Nanobody designs against the KH domain of Caenorhabditis briggsae CBG24701

Target, the KH domain of ankyrin repeat and KH domain-containing protein CBG24701: VKAYEFTVPGKIVSRVIGKSGSNINAVREATLAQIEIDKLCGSKEDDRHITVRGSADVVSMAVNII

Starting nanobody, numbered sequentially along the chain: EVQLVESGGGLVQAGGSLRLSCAASGSTSSTILMGWYRQAPGKQRVVVASINTGGLSIYSNSVKGRFTISRDNAKNTVYLQMNSLKPEDTAVYYCWLLTRDFDFYWGQGTQVTVSS

The predicted pose of the binder on its target:
């Protein structure tokens, strides 16, 4: 199992998550990846941390989509 | 708008093979990922396999080593080669497509039945 962490600008996070989590749930289902996004870090404009876990191929595929 | 056309399902004996095809048409230039889900009666849908435009593929553990997903980028078509089929592979198999804008498209599904 590999874990890959990266940051995404706050303005991008809403696109990644989508309405009611629709986009991020689609990525989770399509790639089998475990995807965690940090709780709010104090300001919603701040970068958010995303952690993607899975096999190397799973992680690569999910990160490429994001 | 994207349309997905599935073919290749059917009835097969355990140990046999089938090849599913899914042709995508319409506004396909933004496609980033295609794949297959399946749903057996009374069970949740599960991912079977996914493939990106670069040819990277992933498989669920239950089909690894038996199923192979492939794609023809020129035709926007994906294939699922299913070998060593087992009765537990019996399900409706759905082709799906994800675009860069996070739009999901789904086919009507094709029935695969594996008899013992």
């Amino acid at each position: 199992v590999k874990a890959y962490e990266f940051t995404v600008p706050g303005k991008i996070v809403s696109r990644v998550i989508g309405k009611s989590g629709s986009n991020i749930n689609a990525v989770r289902e399509a790639t089998l990846a475990q995807i965690e996004i940090d709780k709010l870090c104090g300001s919603k404009e701040d970068d958010r941390h995303i952690t993607v876990r899975g096999s190397a191929d799973v992680v690569s595929m999910a990160v490429n989509i994001i | 708008e994207v349309q997905l056309v599935e073919s290749g399902g059917g009835l097969v004996q355990a140990g046999g093979s089938l090849r599913l095809s899914c042709a995508a048409s319409g506004s396909t230039s933004s496609t980033i990922l295609m794949g297959w889900y399946r749903q057996a009666p009374g069970k949740q849908r599960v991912v079977v396999a996914s493939i990106n435009t670069g040819g990277l593929s992933i498989y669920s553990n239950s089909v690894k080593g038996r199923f192979t997903i492939s794609r023809d980028n020129a035709k926007n078509t994906v294939y699922l080669q299913m070998n060593s089929l087992k009765p537990e592979d019996t399900a409706v198999y759905y082709c799906w497509l994800l675009t860069r804008d996070f739009d999901f498209y789904w086919g009507q599904g094709t029935q695969v039945t594996v008899s013992s």

All structures and binding effects here were predicted by computation, and none was measured in an experiment.

1. The first design made two swaps in the nanobody's CDR2, Ser50→Thr and Ile58→Val. The starting nanobody could not be placed reliably on the target, so the old residues had no known partners. The pair was predicted to strengthen binding and became the running best. Thr50 hydrogen-bonded to the backbone of target Ala30 and rested against Ala30 and Met61, while binder Val58 lay against target Thr31, Asp57, Val58 and Met61. Threonine offers both a hydroxyl and a methyl group, which plausibly suited this helical surface, though neither swap was tried alone.

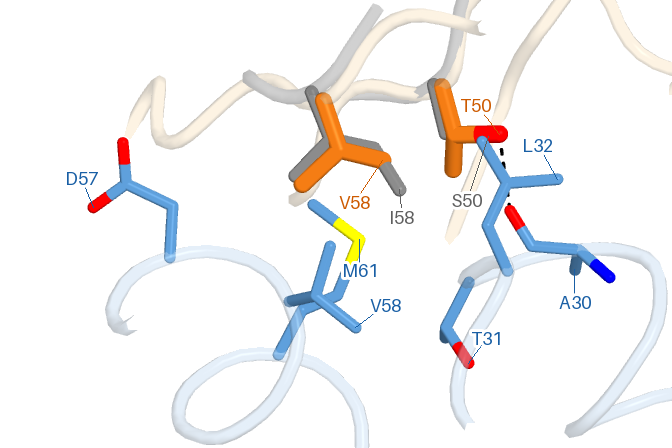
Ser50→Thr and Ile58→Val beside target Ala30, Thr31, Asp57, Val58 and Met61, with old side chains gray, new ones orange and target residues blue. Dashes in these pictures mark polar contacts in a single prediction; the description keeps to bonds found in a majority of the models.

2. Next came Thr50→Leu with Phe104→Trp in CDR3. Thr50 had held the hydrogen bond to target Ala30, and Phe104 had leaned on target Ala26. This design was expected to be a much weaker binder, and both swaps were dropped. No dependable binding mode emerged. Leucine has no hydroxyl and both replacements are larger, so lost hydrogen bonding or crowding could have been responsible.

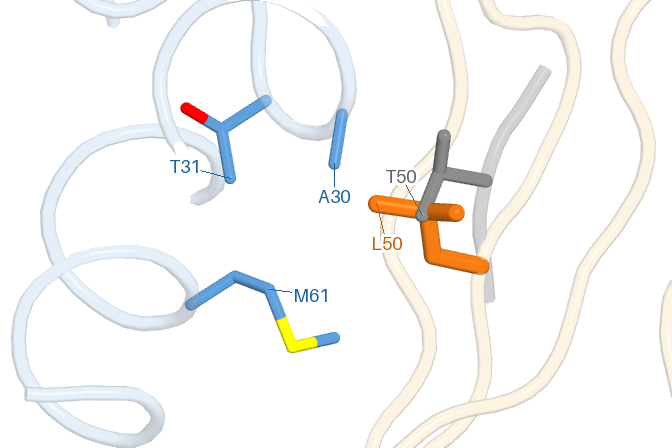
Thr50→Leu near target Ala30, Thr31 and Met61.

3. This design combined Ser29→Asp, Asn52→Asp, Ser57→Ala and Phe102→Tyr. Ser29 in CDR1 had no lasting partner, Asn52 grazed target Met61, and Ser57 grazed target Asp57 and Met61. Phe102 in CDR3 sat against target Asn23, Val27 and Ile65. The result was predicted to bind more tightly, and all four swaps were carried forward. Tyr102 stayed against Asn23 and Val27 and now hydrogen-bonded to the backbone of Ile65, while contacts at the other three positions were unchanged. The added hydroxyl was an appealing explanation, but its share could not be separated.

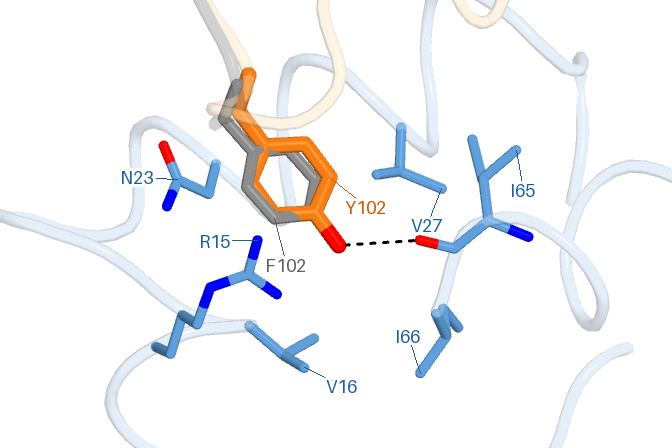
Phe102→Tyr among target Arg15, Val16, Asn23, Val27 and Ile65.

4. Leu33→Pro, Val58→Thr, Tyr59→Arg and Leu98→Tyr went in together. Leu33 in CDR1 had covered target Met61 and Ile65, and binder Val58 had met target Asp57, Val58 and Met61. Tyr59 only brushed target Leu32, as Leu98 did target Ala26, Ala30 and Ile65. The set was computed to be strongly unfavorable and was discarded. The nanobody's position became uncertain. Proline may have distorted the backbone, and threonine put a hydroxyl into a largely nonpolar contact.

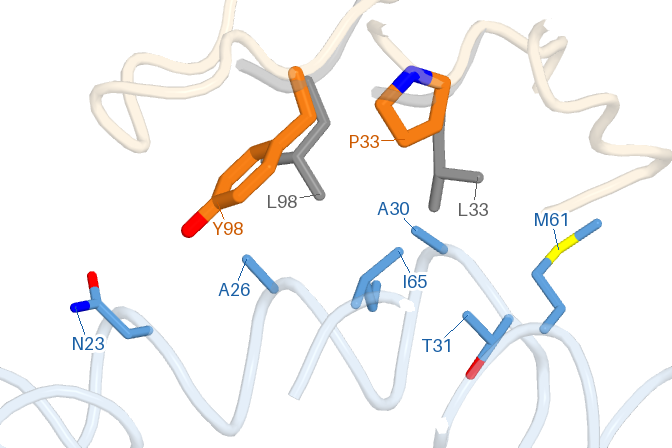
Leu98→Tyr and Leu33→Pro, overlaid on the earlier design's pose, near target Ala26, Ala30, Met61 and Ile65.

5. Thr50→Trp was paired with Trp96→Leu. Both old residues had touched target Ala30, with Thr50 also reaching Met61. These swaps were expected to reduce affinity sharply, leaving design 3 as the running best. No reliable complex was obtained. A bulky ring at 50 may not have fitted where threonine did, and leucine at 96 offered less surface to cover the alanine.

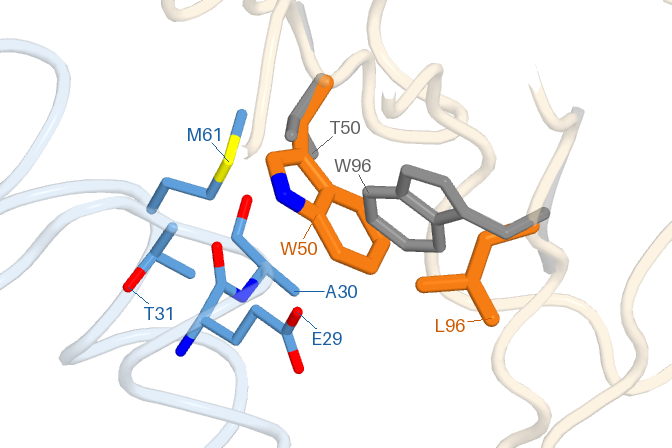
Thr50→Trp and Trp96→Leu, overlaid on the earlier design's pose, beside target Glu29, Ala30, Thr31 and Met61.

6. In CDR3, Leu98→Val accompanied Tyr102→Arg. Leu98 had been a marginal contact, whereas Tyr102 engaged target Asn23, Val27 and the Ile65 backbone. The design was predicted to bind far more weakly and was set aside. It had no well-defined placement. Arginine probably replaced the ring poorly, bringing positive charge toward nonpolar residues and target Arg15, although the shorter residue at 98 may have contributed.

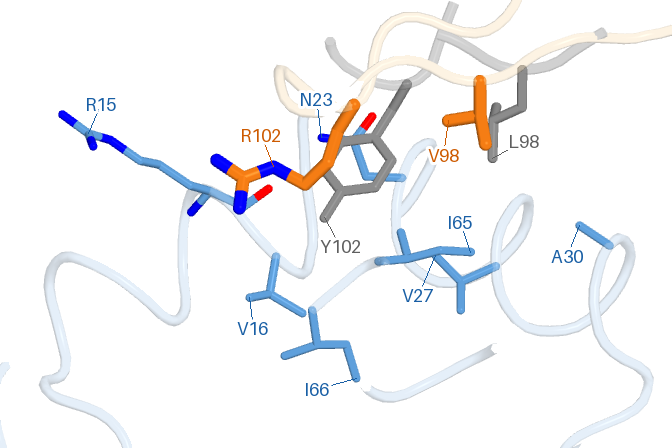
Tyr102→Arg and Leu98→Val with target Arg15, Asn23, Val27, Ala30 and Ile65.

7. Leu33→Phe and Arg100→Tyr both introduced aromatic rings. Leu33 had rested on target Met61 and Ile65, and Arg100 had formed a backbone hydrogen bond with target Arg15. Together they were predicted to weaken binding greatly, so neither was kept. The binding mode was no longer clear. A backbone bond need not depend on the side chain, which made crowding at 33 a reasonable suspect, but a change in CDR3 shape was also possible.

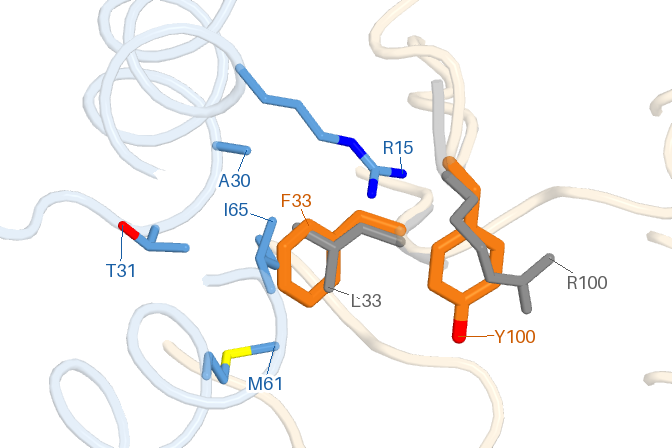
Leu33→Phe and Arg100→Tyr near target Arg15, Met61 and Ile65.

8. The swaps here were Leu56→Asp, Ala57→Leu, Asp101→Trp and Tyr102→Lys. Leu56 had lain against target Asp57 and Met61, which binder Ala57 only skimmed. Asp101 lightly touched target Arg15 and Asn23, and Tyr102 held its site by target Val27. A much weaker binder was expected, and the running best stood. The complex could not be modelled with confidence. Aspartate at 56 could have repelled target Asp57, and lysine at 102 gave up both ring and hydroxyl.

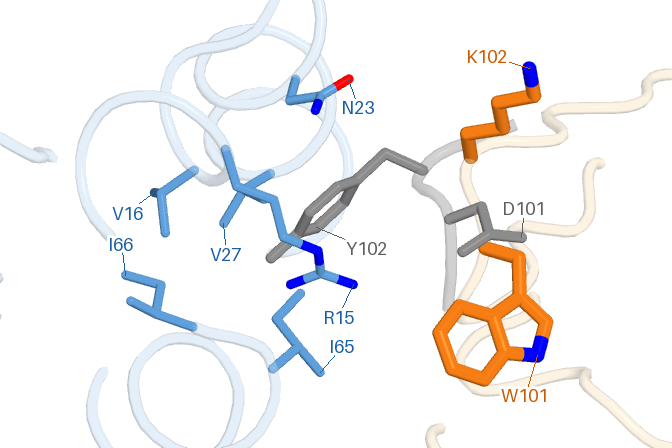
Tyr102→Lys and Asp101→Trp, overlaid on the earlier design's pose, near target Arg15, Asn23, Val27 and Ile65.

9. This design carried Ile32→Thr and Asp52→Lys. Ile32 in CDR1 had pressed against target Ile65, and Asp52 had just reached target Met61. The combination was computed to be highly unfavorable and went no further. No trustworthy arrangement was found. Threonine may have been too small and polar a partner for Ile65, but the charge reversal at 52 could also have mattered.

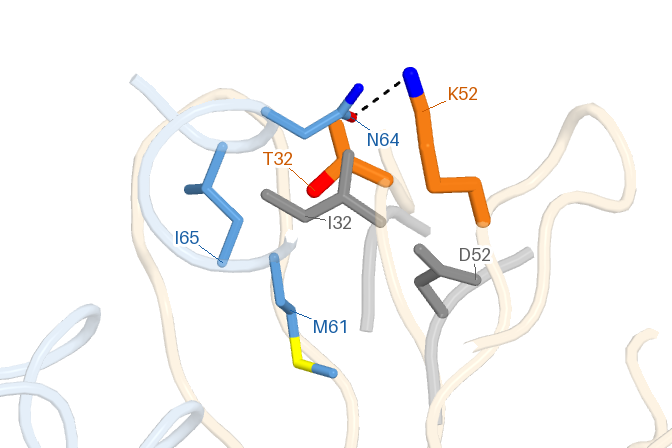
Asp52→Lys and Ile32→Thr beside target Met61, Asn64 and Ile65.

10. Leu33→Trp was tried alone, at the position bridging target Met61 and Ile65. It was predicted to weaken binding severely, and leucine stayed. The nanobody lost its defined placement. Here the cause was a single swap, and the likely reason was that the indole was too large for a space that leucine filled, consistent with the phenylalanine in design 7.

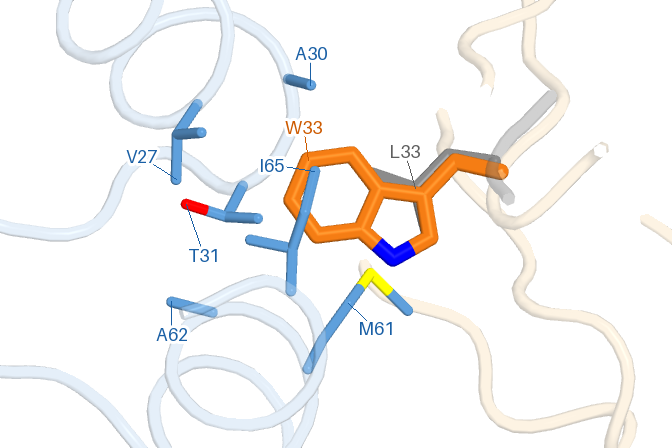
Leu33→Trp among target Val27, Ala30, Thr31, Met61 and Ile65.

11. Thr99→Asp changed a CDR3 residue with no persistent target contact. The swap was expected to enhance affinity and joined the running best. Asp99 had no lasting partner either, so the contacts did not explain the gain. An effect on loop shape or overall charge was conceivable.

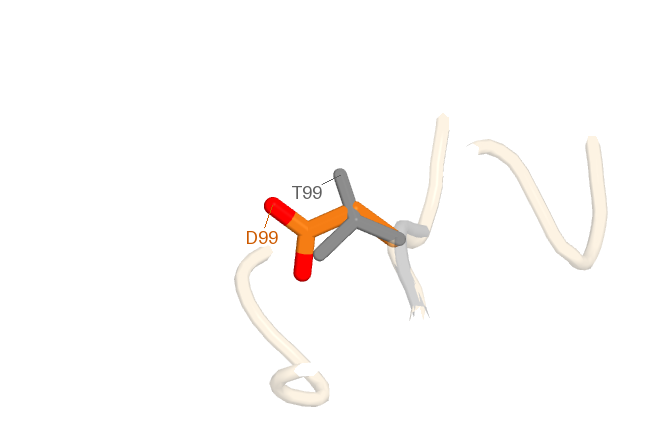
Thr99→Asp, with no target residue near enough to be shown.

12. Ile51→Ala, Asp52→Gly, Val58→Ala and Asp101→Asn were combined. Ile51 had grazed target Met61, Asp52 target Met61 and Asn64, and Asp101 target Asn23. Binder Val58 had sat firmly against target Asp57, Val58 and Met61. This design was predicted to bind much more weakly and was not adopted. It still docked, but Ala58 only skimmed target Thr31, Val58 and Met61, Gly52 no longer reached Asn64, and the other two kept their light contacts. Thinner packing at 58 was the most visible loss, though trimming 51 and 52 may also have loosened CDR2.

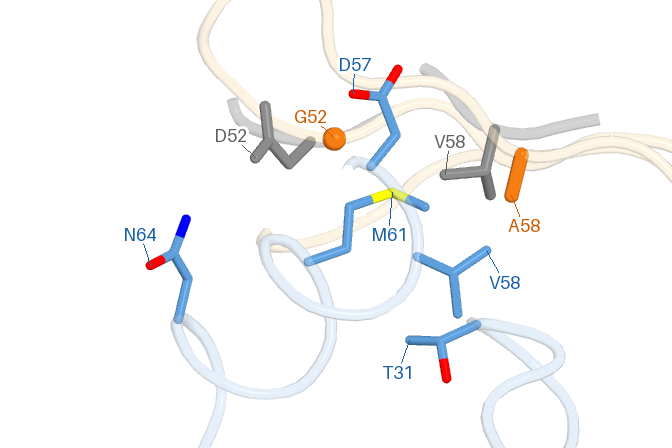
Val58→Ala and Asp52→Gly near target Thr31, Asp57, Val58, Met61 and Asn64.

13. The next set was Leu33→Gly, Val58→Thr, Leu98→Tyr and Tyr102→Asp. Leu33 and binder Val58 had shared target Met61, Leu98 had brushed target Ala26, Ala30 and Ile65, and Tyr102 had bonded to the Ile65 backbone. Affinity was expected to fall steeply, and design 11 remained the running best. No convincing complex formed. Removing the side chain at 33 and the ring at 102 probably stripped away much of the nonpolar contact, but no one swap could be blamed.

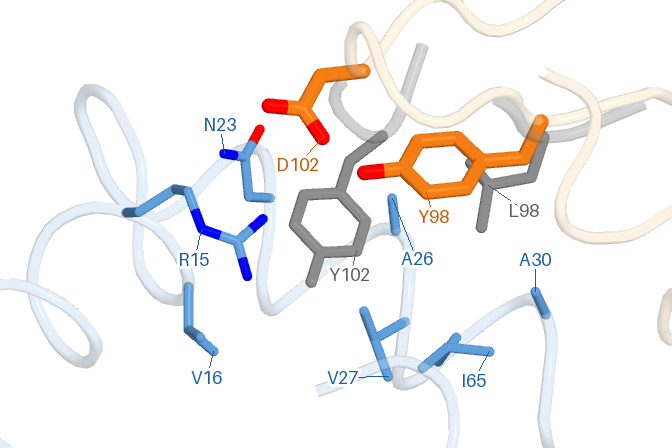
Tyr102→Asp and Leu98→Tyr, overlaid on the earlier design's pose, near target Arg15, Asn23, Ala26, Val27 and Ile65.

14. Trp96→Ile, on its own, replaced the ring lying against target Ala30. It was computed to be very unfavorable, so tryptophan was retained. Ile96 made no consistent target contact, binder Val47 lost target Glu29, and Phe104 lost target Ala26 and Ala30. Gains elsewhere did not compensate: Leu33 met target Ala30, Leu98 met target Ile65, and Asp101 formed a salt bridge with target Arg15. The large ring seemed to support how neighboring residues sat on the helix, which would also fit the leucine in design 5.

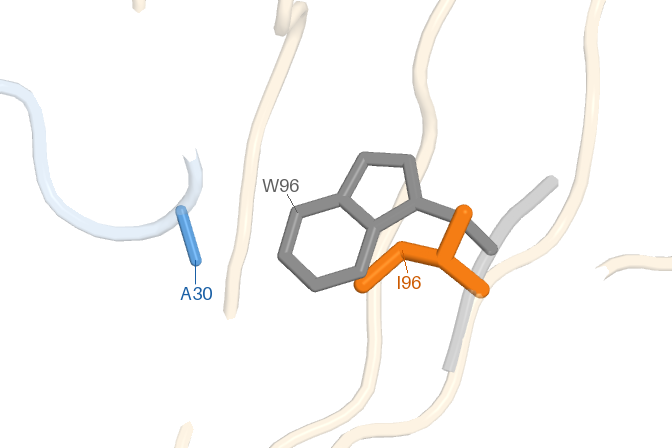
Trp96→Ile beside target Ala30.

15. Ile32→Leu was made along with Phe104→Glu. Ile32 had touched target Ile65, and Phe104 target Ala26 and Ala30. The design was expected to be a stronger binder and became the running best. Binder Leu32 kept the Ile65 contact, while Glu104 retained only Ala26. Tyr102 gained target Val16, framework Val47 shifted from target Glu29 to Ala30, and binder Arg45 lost a salt bridge to Glu29. A small repositioning may have improved the nonpolar fit, though neither swap could be credited individually.

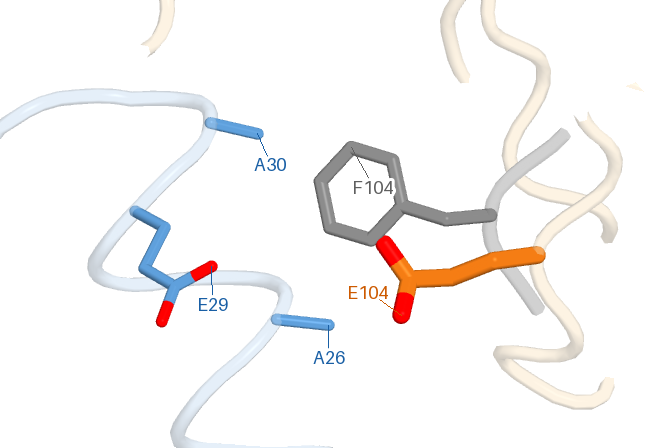
Phe104→Glu near target Ala26, Glu29 and Ala30.

16. This design brought together Ile51→Leu, Asp52→Tyr, Val58→Ala and Tyr102→Arg. The old residues at 51 and 52 had lightly touched target Met61, with Asp52 also near Asn64. Binder Val58 had contacted target Leu32, Asp57, Val58 and Met61, and Tyr102 target Arg15, Val16, Asn23, Val27 and Ile65. Much weaker binding was predicted, and the swaps were dropped. The docking became unreliable. Alanine at 58 and arginine at 102 had each appeared in earlier losing designs, and both probably left well-filled sites poorly covered.

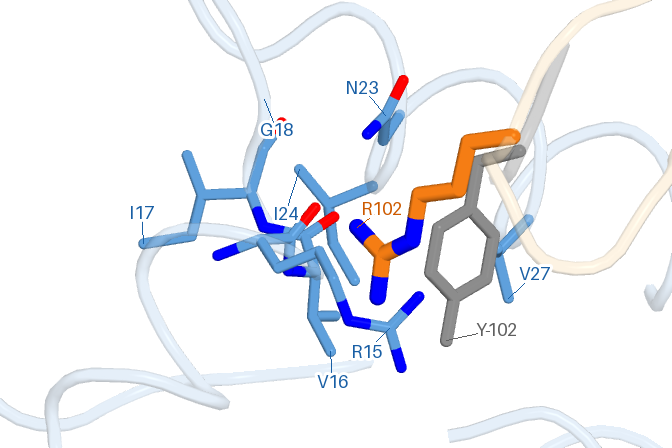
Tyr102→Arg, overlaid on the earlier design's pose, among target Arg15, Val16, Asn23 and Val27.

17. Tyr102→Ile was made alone, replacing the residue that lay against target Arg15, Val16, Asn23 and Val27 and bonded to the Ile65 backbone. It was predicted to weaken binding considerably and was not kept. Ile102 still met Asn23 and Val27 but lost Arg15, Val16 and the hydrogen bond. Being hydrophobic was apparently not enough, and the site seemed to need the ring's reach, probably helped by its hydroxyl.

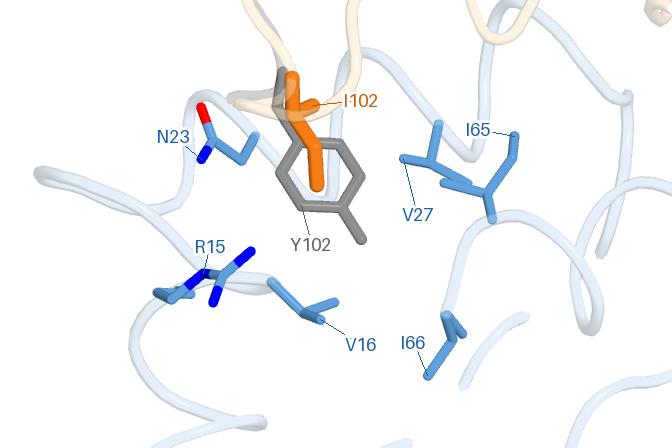
Tyr102→Ile among target Arg15, Val16, Asn23, Val27 and Ile65.

Design 15 was the best overall, carrying the swaps from designs 1, 3, 11 and 15. It was predicted to bind far more tightly than the start, with moderate confidence in the modelled interface.

Final nanobody: EVQLVESGGGLVQAGGSLRLSCAASGSTDSTLLMGWYRQAPGKQRVVVATIDTGGLAVYSNSVKGRFTISRDNAKNTVYLQMNSLKPEDTAVYYCWLLDRDYDEYWGQGTQVTVSS

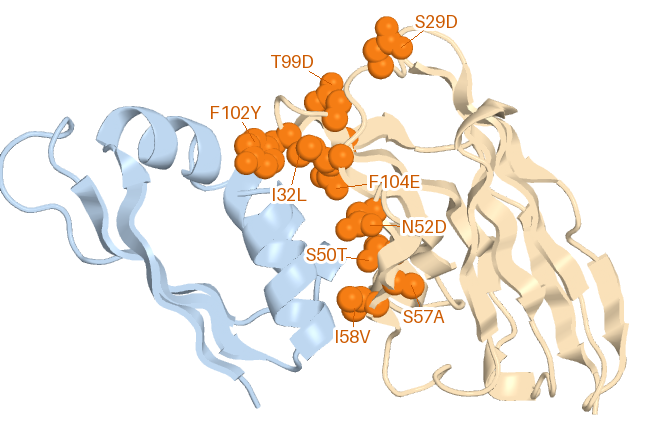
The final complex, with the target pale blue, the nanobody pale orange and side chains that differ from the start shown as orange spheres.

The predictions favored a binder that covered the target's mostly nonpolar helical surface with closely sized side chains. Tyrosine at binder position 102 spanned target Val16, Asn23 and Val27 while bonding to the Ile65 backbone. Around target Ala30, the preferred residues were tryptophan at 96 and a small hydrogen-bonding threonine at 50, supported by framework Val47. Target Met61 and Ile65 suited medium aliphatic residues, namely binder Leu32, Leu33, Leu56 and Val58. Arg100 added a backbone bond to target Arg15, and acidic residues were accepted at binder positions 29, 52, 99 and 104.

The clearest things to avoid, from single swaps, were tryptophan at 33 and isoleucine at 96 or 102. Combined swaps argued less firmly against bulk at 50, charge at 56 or 102, proline, glycine or phenylalanine at 33, and smaller or more polar residues at 32 and 58.